The target is a polyisoprenoid-binding protein from Solirubrobacterales.

Target sequence: MSTATTPITGTWTIDAVHSSVGFSVKHIVSRFRAGFEQVEGSFDADAGVLVGRAPVESIDVTQPDFRGHLLSPDFFDVANHPTIDFVSRELTLSPDGTATATGELTLLGVTKPVVATGEYTETTEGPAGTIFGLELEAKVDRHDFGLSWNMEAPGGRKVVGDEVTITVSLELLQQA

Starting minibinder sequence: QNFDENEVHYYTYPLLMGKPIDLSKYSPEEVEIIKRAYINIMIFADEDYSEDSFTEEDFLKFLASR

Structure prediction before any mutation:
């Protein structure tokens, strides 16, 4: 008999300390990568509703000029849009360990449907109670949100790619 | 997480916008990162450009132009 684990039911809270949201985009010949910390939210496993919020100012880029540009109206426009938000409409945790979420991403005040896929873990016991992990990936076109800044290399080729890969890594703590 | 893999990208904007870069203000390690960014831009811009195409003379000319 396999070891029984607590089923993933009921309400779970995102552990902001152990959770993150990252993104990458093609930039010249490789990918630029950054992440947001302090992700907050909850997961209602019975309804399949994941609510997540990432503060834009938590971005992990420290080089002052580049950080300033990323926070400016050319990119994330933190003064007007301080958070990136997600709400799922459906989230399925399959028996084979895969996860699929459909929902809406809000970025720069623009809300668009998004599909995320990935994996989740069995529950385990941690210091603060029962936890499980959820990792999801989505791909979006940044222009759909009005994030259209670019520049040209010599010869006119556009420097920044259109497709952004979003990677979500959550640790979820069971609520009573 | 890799070492700061973004470091090369931090120099792409200054290089492309033509603002003069005074190499004497950077450590030898930082200068090599700036050279890497330049090489990457040139590879991206020109399918015939490779790492073997790089010369110090061309790099210094690029930095001096506006």
């Amino acid at each position: 008999m396999s070891t029984a684990t607590t089923p993933i039911t009921g309400t779970w809270t995102i552990d902001a300390v152990h959770s993150s949201v990252g993104f990458s985009v093609k930039h010249i010949v490789s990918r630029f990568r950054a992440g947001f910390e302090q992700v907050e939210g909850s997961f209602d496993a019975d309804a399949g509703v994941l609510v997540g919020r990432a503060p834009v100012e938590s971005i992990d880029v420290t080089q002052p000029d580049f950080r300033g540009h990323l926070l400016s109206p050319d990119f994330f426009d933190v003064a007007n849009h301080p958070t990136i938000d997600f709400v799922s409409r459906e989230l399925t945790l399959s028996p084979d360990g895969t996860a699929t979420a459909t929902g809406e991403l809000t970025l720069l005040g623009v809300t668009k449907p998004v599909v995320a896929t990935g994996e989740y873990t069995e529950t385990t016991e941690g210091p603060a109670g029962t936890i499980f992990g959820l990792e999801l990936e989505a791909k979006v076109d940044r222009h759909d949100f009005g994030l259209s800044w670019n520049m040209e290399a010599p010869g006119g080729r556009k420097v920044v790619g259109d497709e952004v890969t979003i990677t979500v890594s959550l640790e979820l703590l069971q609520q009573a | 997480q890799n070492f700061d893999e973004n470091e090369v990208h931090y120099y792409t904007y200054p290089l492309l916008m033509g603002k003069p870069i005074d190499l004497s203000k950077y450590s030898p390690e930082e200068v090599e990162i700036i050279k890497r960014a330049y090489i990457n831009i040139m590879i991206f811009a020109d399918e015939d450009y490779s790492e073997d195409s790089f010369t110090e003379e061309d790099f210094l000319k690029f930095l001096a132009s506006r």

All structures and binding effects described here come from computer prediction, not from experiments.

How does the binder mutant E5L, Y13L, L16E compare with the starting design?

Prediction: It ranks far worse. In the first helix, Y13 rested against target W149 and M151, and L16 against M151, while E5 only grazed target R33. The mutant has no reliable modelled pose. Shrinking an aromatic and adding charge beside a nonpolar patch may both hurt, but the starting design stays the current lead either way.

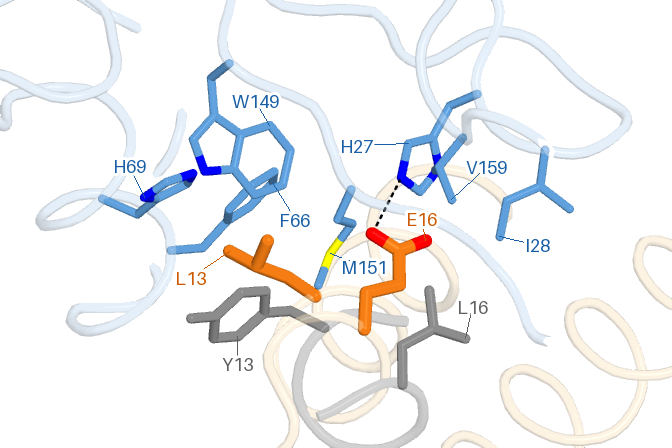
Binder mutations L16E and Y13L near target W149 and M151, with old side chains gray, new ones orange and target residues blue. Throughout, dashed lines are the polar contacts of just the one model drawn; the text goes by what most predictions agree on, which may be fewer bonds.

What does H9N do to the current lead?

Prediction: This mutation is predicted to improve binding greatly, and it is kept. H9 lay across the target strand at H27, S30, R31 and F32, hydrogen bonding to H27 and S30. N9 keeps the S30 bond, still touches H27 and adds a bond to the R31 backbone. The smaller amide probably fits this strand more comfortably than a ring.

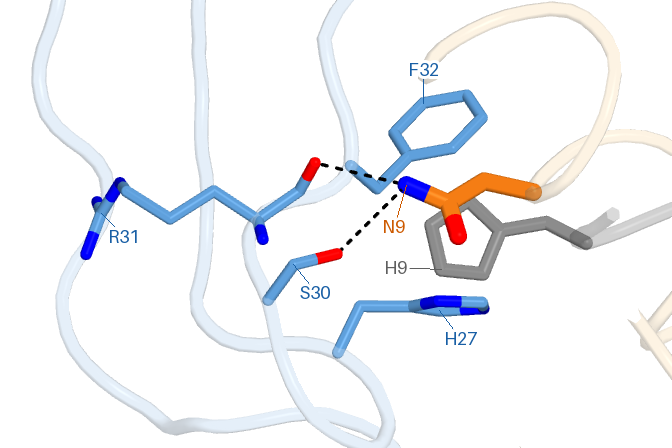
H9N beside target H27, S30, R31 and F32.

How does a mutant with T12E, Y13W and P14L fare?

Prediction: It scores above the current lead, and all three mutations carry forward. E12 keeps threonine's contacts with target H27 and I28, gives up M151 and adds a hydrogen bond to H27. W13 covers target D65, F66, H69 and M151 as tyrosine did, though not W149. L14 only brushes target D65, where proline touched Q63, but removing proline may steady the helix. No mutation can be credited alone.

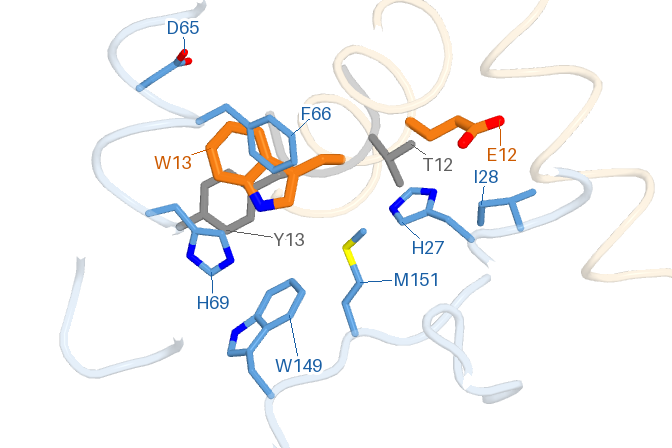
Y13W and T12E with target H27, I28, F66, H69 and M151.

What follows from E12I, W13Y and V31I?

Prediction: The mutant ranks worse and is dropped. I12 still meets target H27 and I28 but cannot supply glutamate's hydrogen bond. Y13 gains target W149 and a bond to H69 while losing D65. Binder position 31 stays off the interface. The lost H27 bond or the smaller ring could explain the decline.

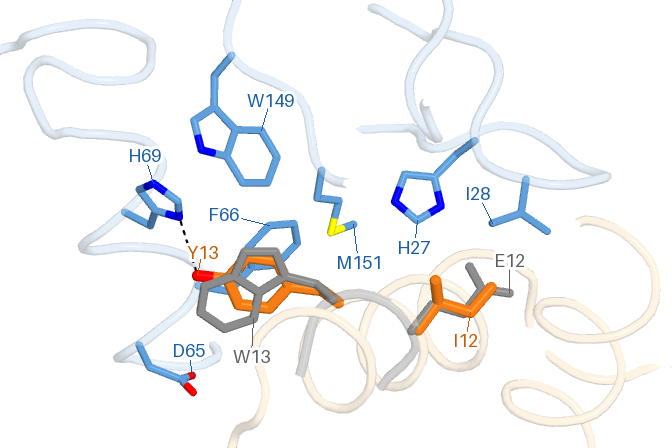
W13Y and E12I near target H27, I28, H69 and W149.

Where does N9Y with L16Q rank?

Prediction: It scores far below the current lead. Y9 preserves the bonds to target S30 and the R31 backbone but leaves H27. Q16 still touches target M151 and adds a bond to the E152 backbone. Hydrogen bonds evidently are not enough: a bulky ring may fit the strand poorly, or a polar amide may suit M151 less than leucine does.

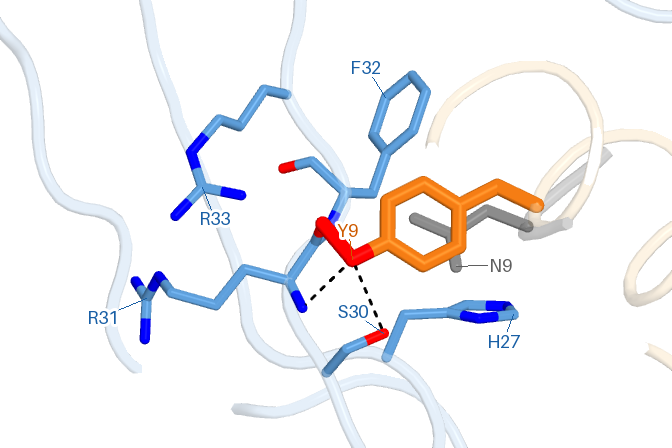
N9Y against target S30, R31 and F32.

What is the effect of N9H, W13Y and D58G together?

Prediction: They are predicted to diminish binding. H9 retains target S30 and F32 but loses H27 and the R31 backbone bond, and binder N6 lets go of target F32 and R33. Y13 again gains an H69 bond and loses D65. Binder position 58 has no lasting target contact. The result agrees with the earlier preference for asparagine over histidine.

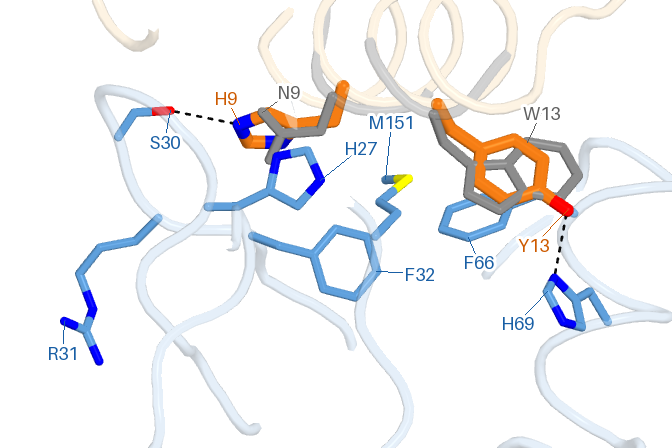
W13Y and N9H with target S30, F32, F66 and H69.

How does M42K compare?

Prediction: It ranks about level, so the current lead stands. M42, in the second helix, only skims target P154, and K42 makes no persistent contact. This peripheral position appears to tolerate a charge.

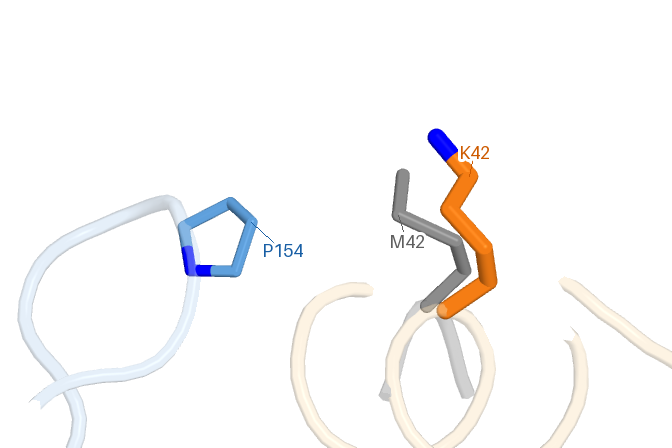
M42K near target P154.

What happens with Y10F and M42L?

Prediction: The pair ranks far worse, and no dependable pose emerges. Y10 sat against target Q63, D65 and F66, hydrogen bonding to D65. Phenylalanine keeps the ring but lacks the hydroxyl. Since position 42 tolerated lysine, Y10F is the likelier cause, though it is not tested alone.

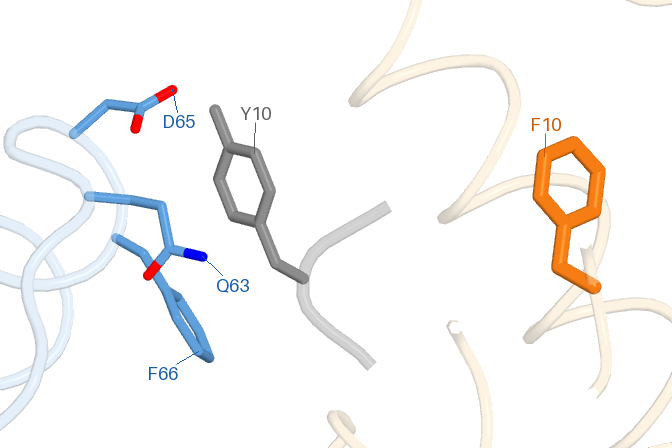
Y10F beside target Q63, D65 and F66, with the mutant laid onto the earlier design's pose.

How do Y10Q and K19R affect the current lead?

Prediction: They are predicted to impair binding severely. Of tyrosine's partners, Q10 keeps only target F66, and binder W13 loses target D65 while picking up H27 and F75. Binder loop position 19 stays clear of the target. A flexible amide seems a poor substitute for the hydroxyl-bearing ring.

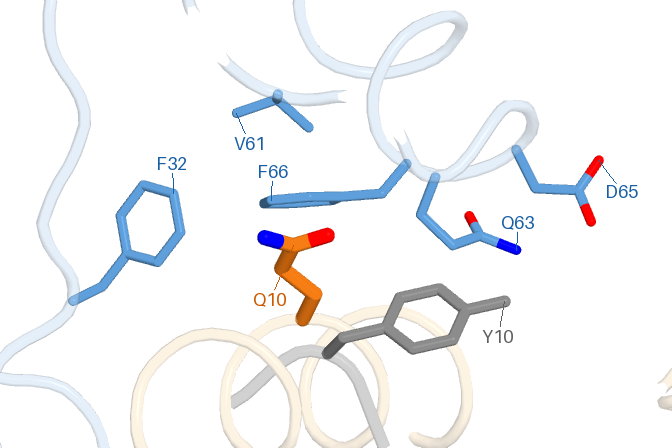
Y10Q with target Q63, D65 and F66.

What about E5D, N9Q and L16I?

Prediction: The mutant scores about the same and is not adopted. Q9 reproduces asparagine's contacts, including both bonds to the target strand, and I16 meets target M151 as leucine did. D5 gives up only glancing contacts. These conservative swaps seem to preserve the chemistry that matters.

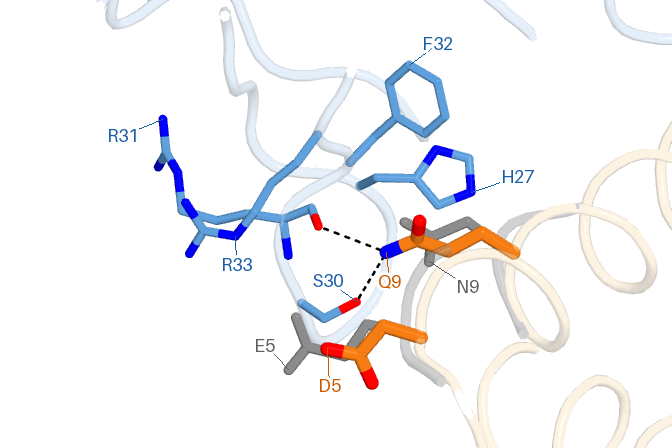
N9Q and E5D along target H27, S30, R31, F32 and R33.

How does the mutant Y10N, M17W rank?

Prediction: It falls far below the current lead, without a trustworthy pose. Asparagine is probably too short to replace Y10 across target Q63, D65 and F66. Tryptophan might also crowd the spot where M17 touched target W149, and the two effects cannot be separated.

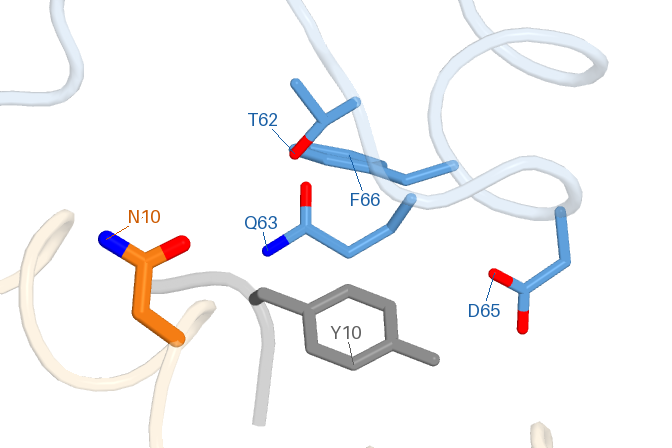
Y10N near target Q63, D65 and F66, with the mutant laid onto the earlier design's pose.

What do N9I and M17F do?

Prediction: Together they are predicted to boost binding, making this mutant the current lead. I9 gives up both hydrogen bonds but lies against target H27, R31 and F32. F17 keeps methionine's contact with target W149 and adds H69, while binder L16 gains target A153. Better nonpolar packing may outweigh the lost bonds, although either mutation could be responsible.

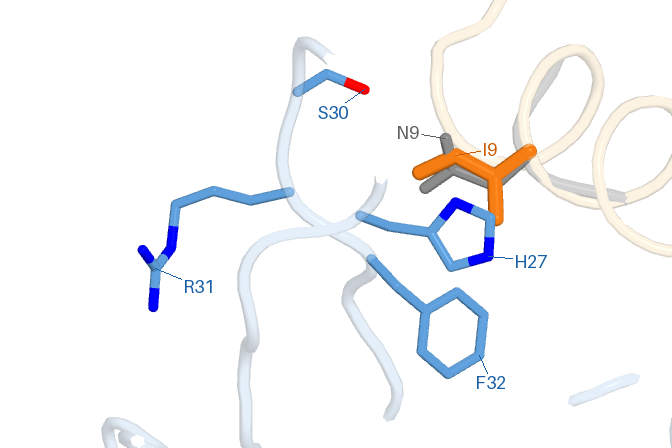
N9I against target H27, S30, R31 and F32.

Where do I9S, K25E and A45E leave the design?

Prediction: The mutant ranks worse. S9 keeps target F32 but loses H27 and R31, suggesting that it is too small. E45 retains alanine's contact with target P154 and adds A153 and a bond to the G155 backbone, without rescuing the result. Binder position 25 remains off the interface.

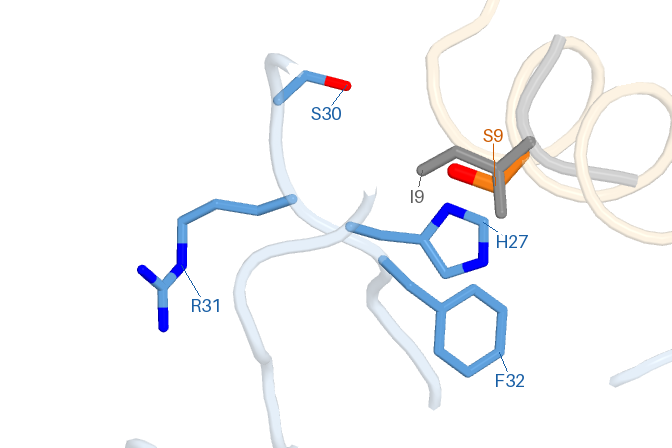
I9S beside target H27, S30, R31 and F32.

How does the combination Y10D, E12S, F17K fare?

Prediction: It scores far below the current lead. D10 touches target Q63 and F66 but loses D65, whose like charge may repel it. S12 loses the bond to target H27, and K17 abandons target H69 and W149, merely brushing M151. Each loss could contribute.

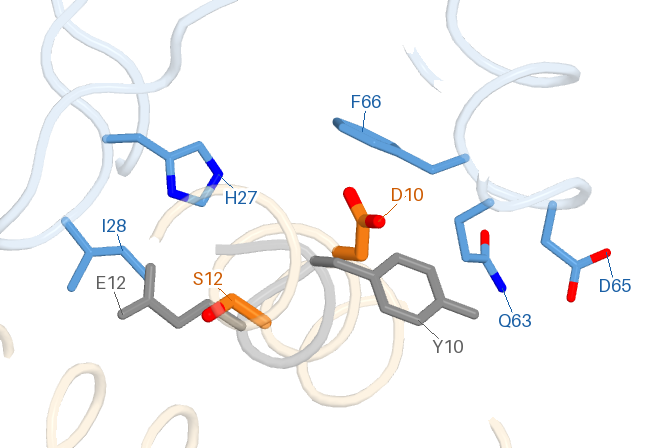
Y10D and E12S near target H27, I28, Q63, D65 and F66.

What does Y10S do by itself?

Prediction: It is predicted to diminish binding. S10 reaches target Q63 but neither D65 nor F66, although binder I9 now touches F66. This single mutation shows that a hydroxyl alone does not replace tyrosine, presumably because the ring provides both reach and packing.

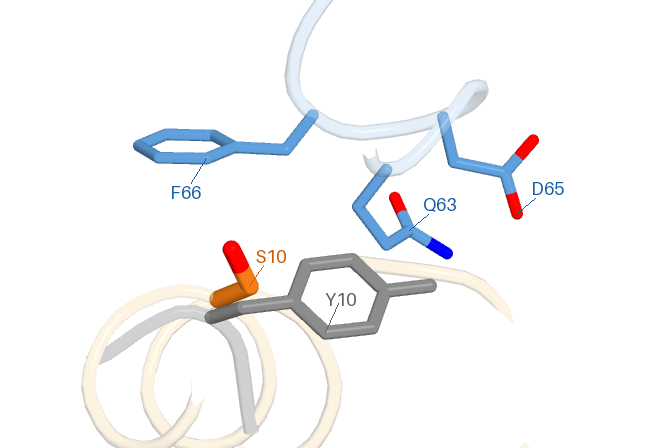
Y10S with target Q63, D65 and F66.

What is the effect of I9A and A45G?

Prediction: The mutant ranks far worse and is discarded. A9 keeps target H27 and F32 but loses R31, G45 only grazes the target loop around P154, and binder Y10 loses its bond to target D65. Trimming both side chains may loosen the fit, and glycine may also destabilize the second helix.

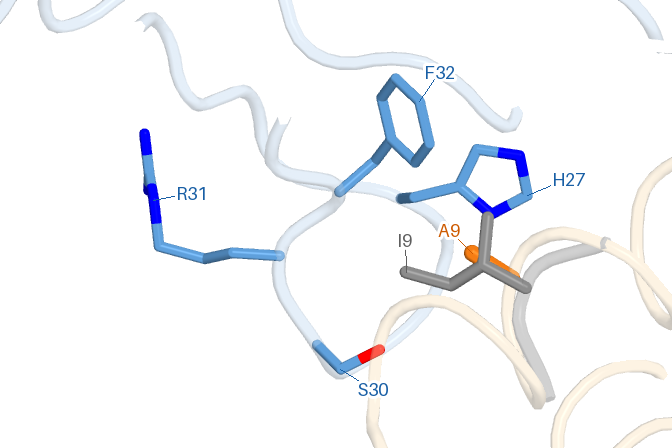
I9A beside target H27, S30, R31 and F32.

The best design overall carries H9I, T12E, Y13W, P14L and M17F. It ranks far better than the start and has a confidently predicted interface.

Final sequence: QNFDENEVIYYEWLLLFGKPIDLSKYSPEEVEIIKRAYINIMIFADEDYSEDSFTEEDFLKFLASR

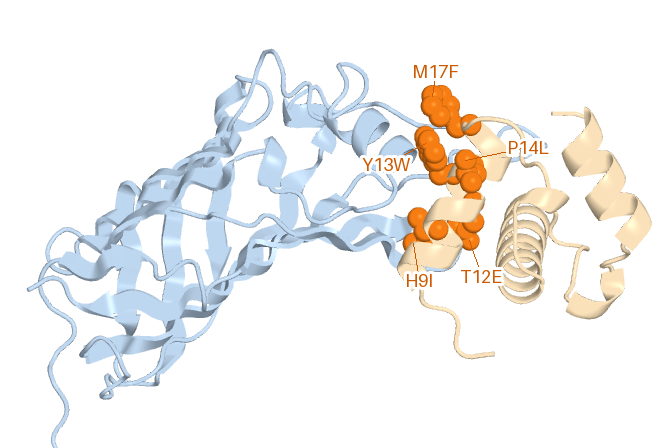
The whole final complex, with the target pale blue, the binder pale orange and side chains that differ from the start as orange spheres.

The predictions favor a binder whose first helix carries most of the interface. Position 10 needs tyrosine to span target Q63, D65 and F66, as every mutant replacing it scores lower. Position 9 suits a medium side chain along the target H27 to F32 strand, either isoleucine for packing or an amide for hydrogen bonding. On evidence from combined mutations, the predictions also favor E12 bonding to target H27, W13 against F66, H69 and M151, an aliphatic residue at 16 against M151, and F17 against H69 and W149.

In the second helix, binder N40 meets target V29, I41 and A45 rest on P154, and F44 nestles among I28, A153 and R157 to V159, although positions 40, 41 and 44 are untested. The predictions argue against replacing Y10, placing rings or very small residues at 9, and putting polar or charged side chains at 16 and 17.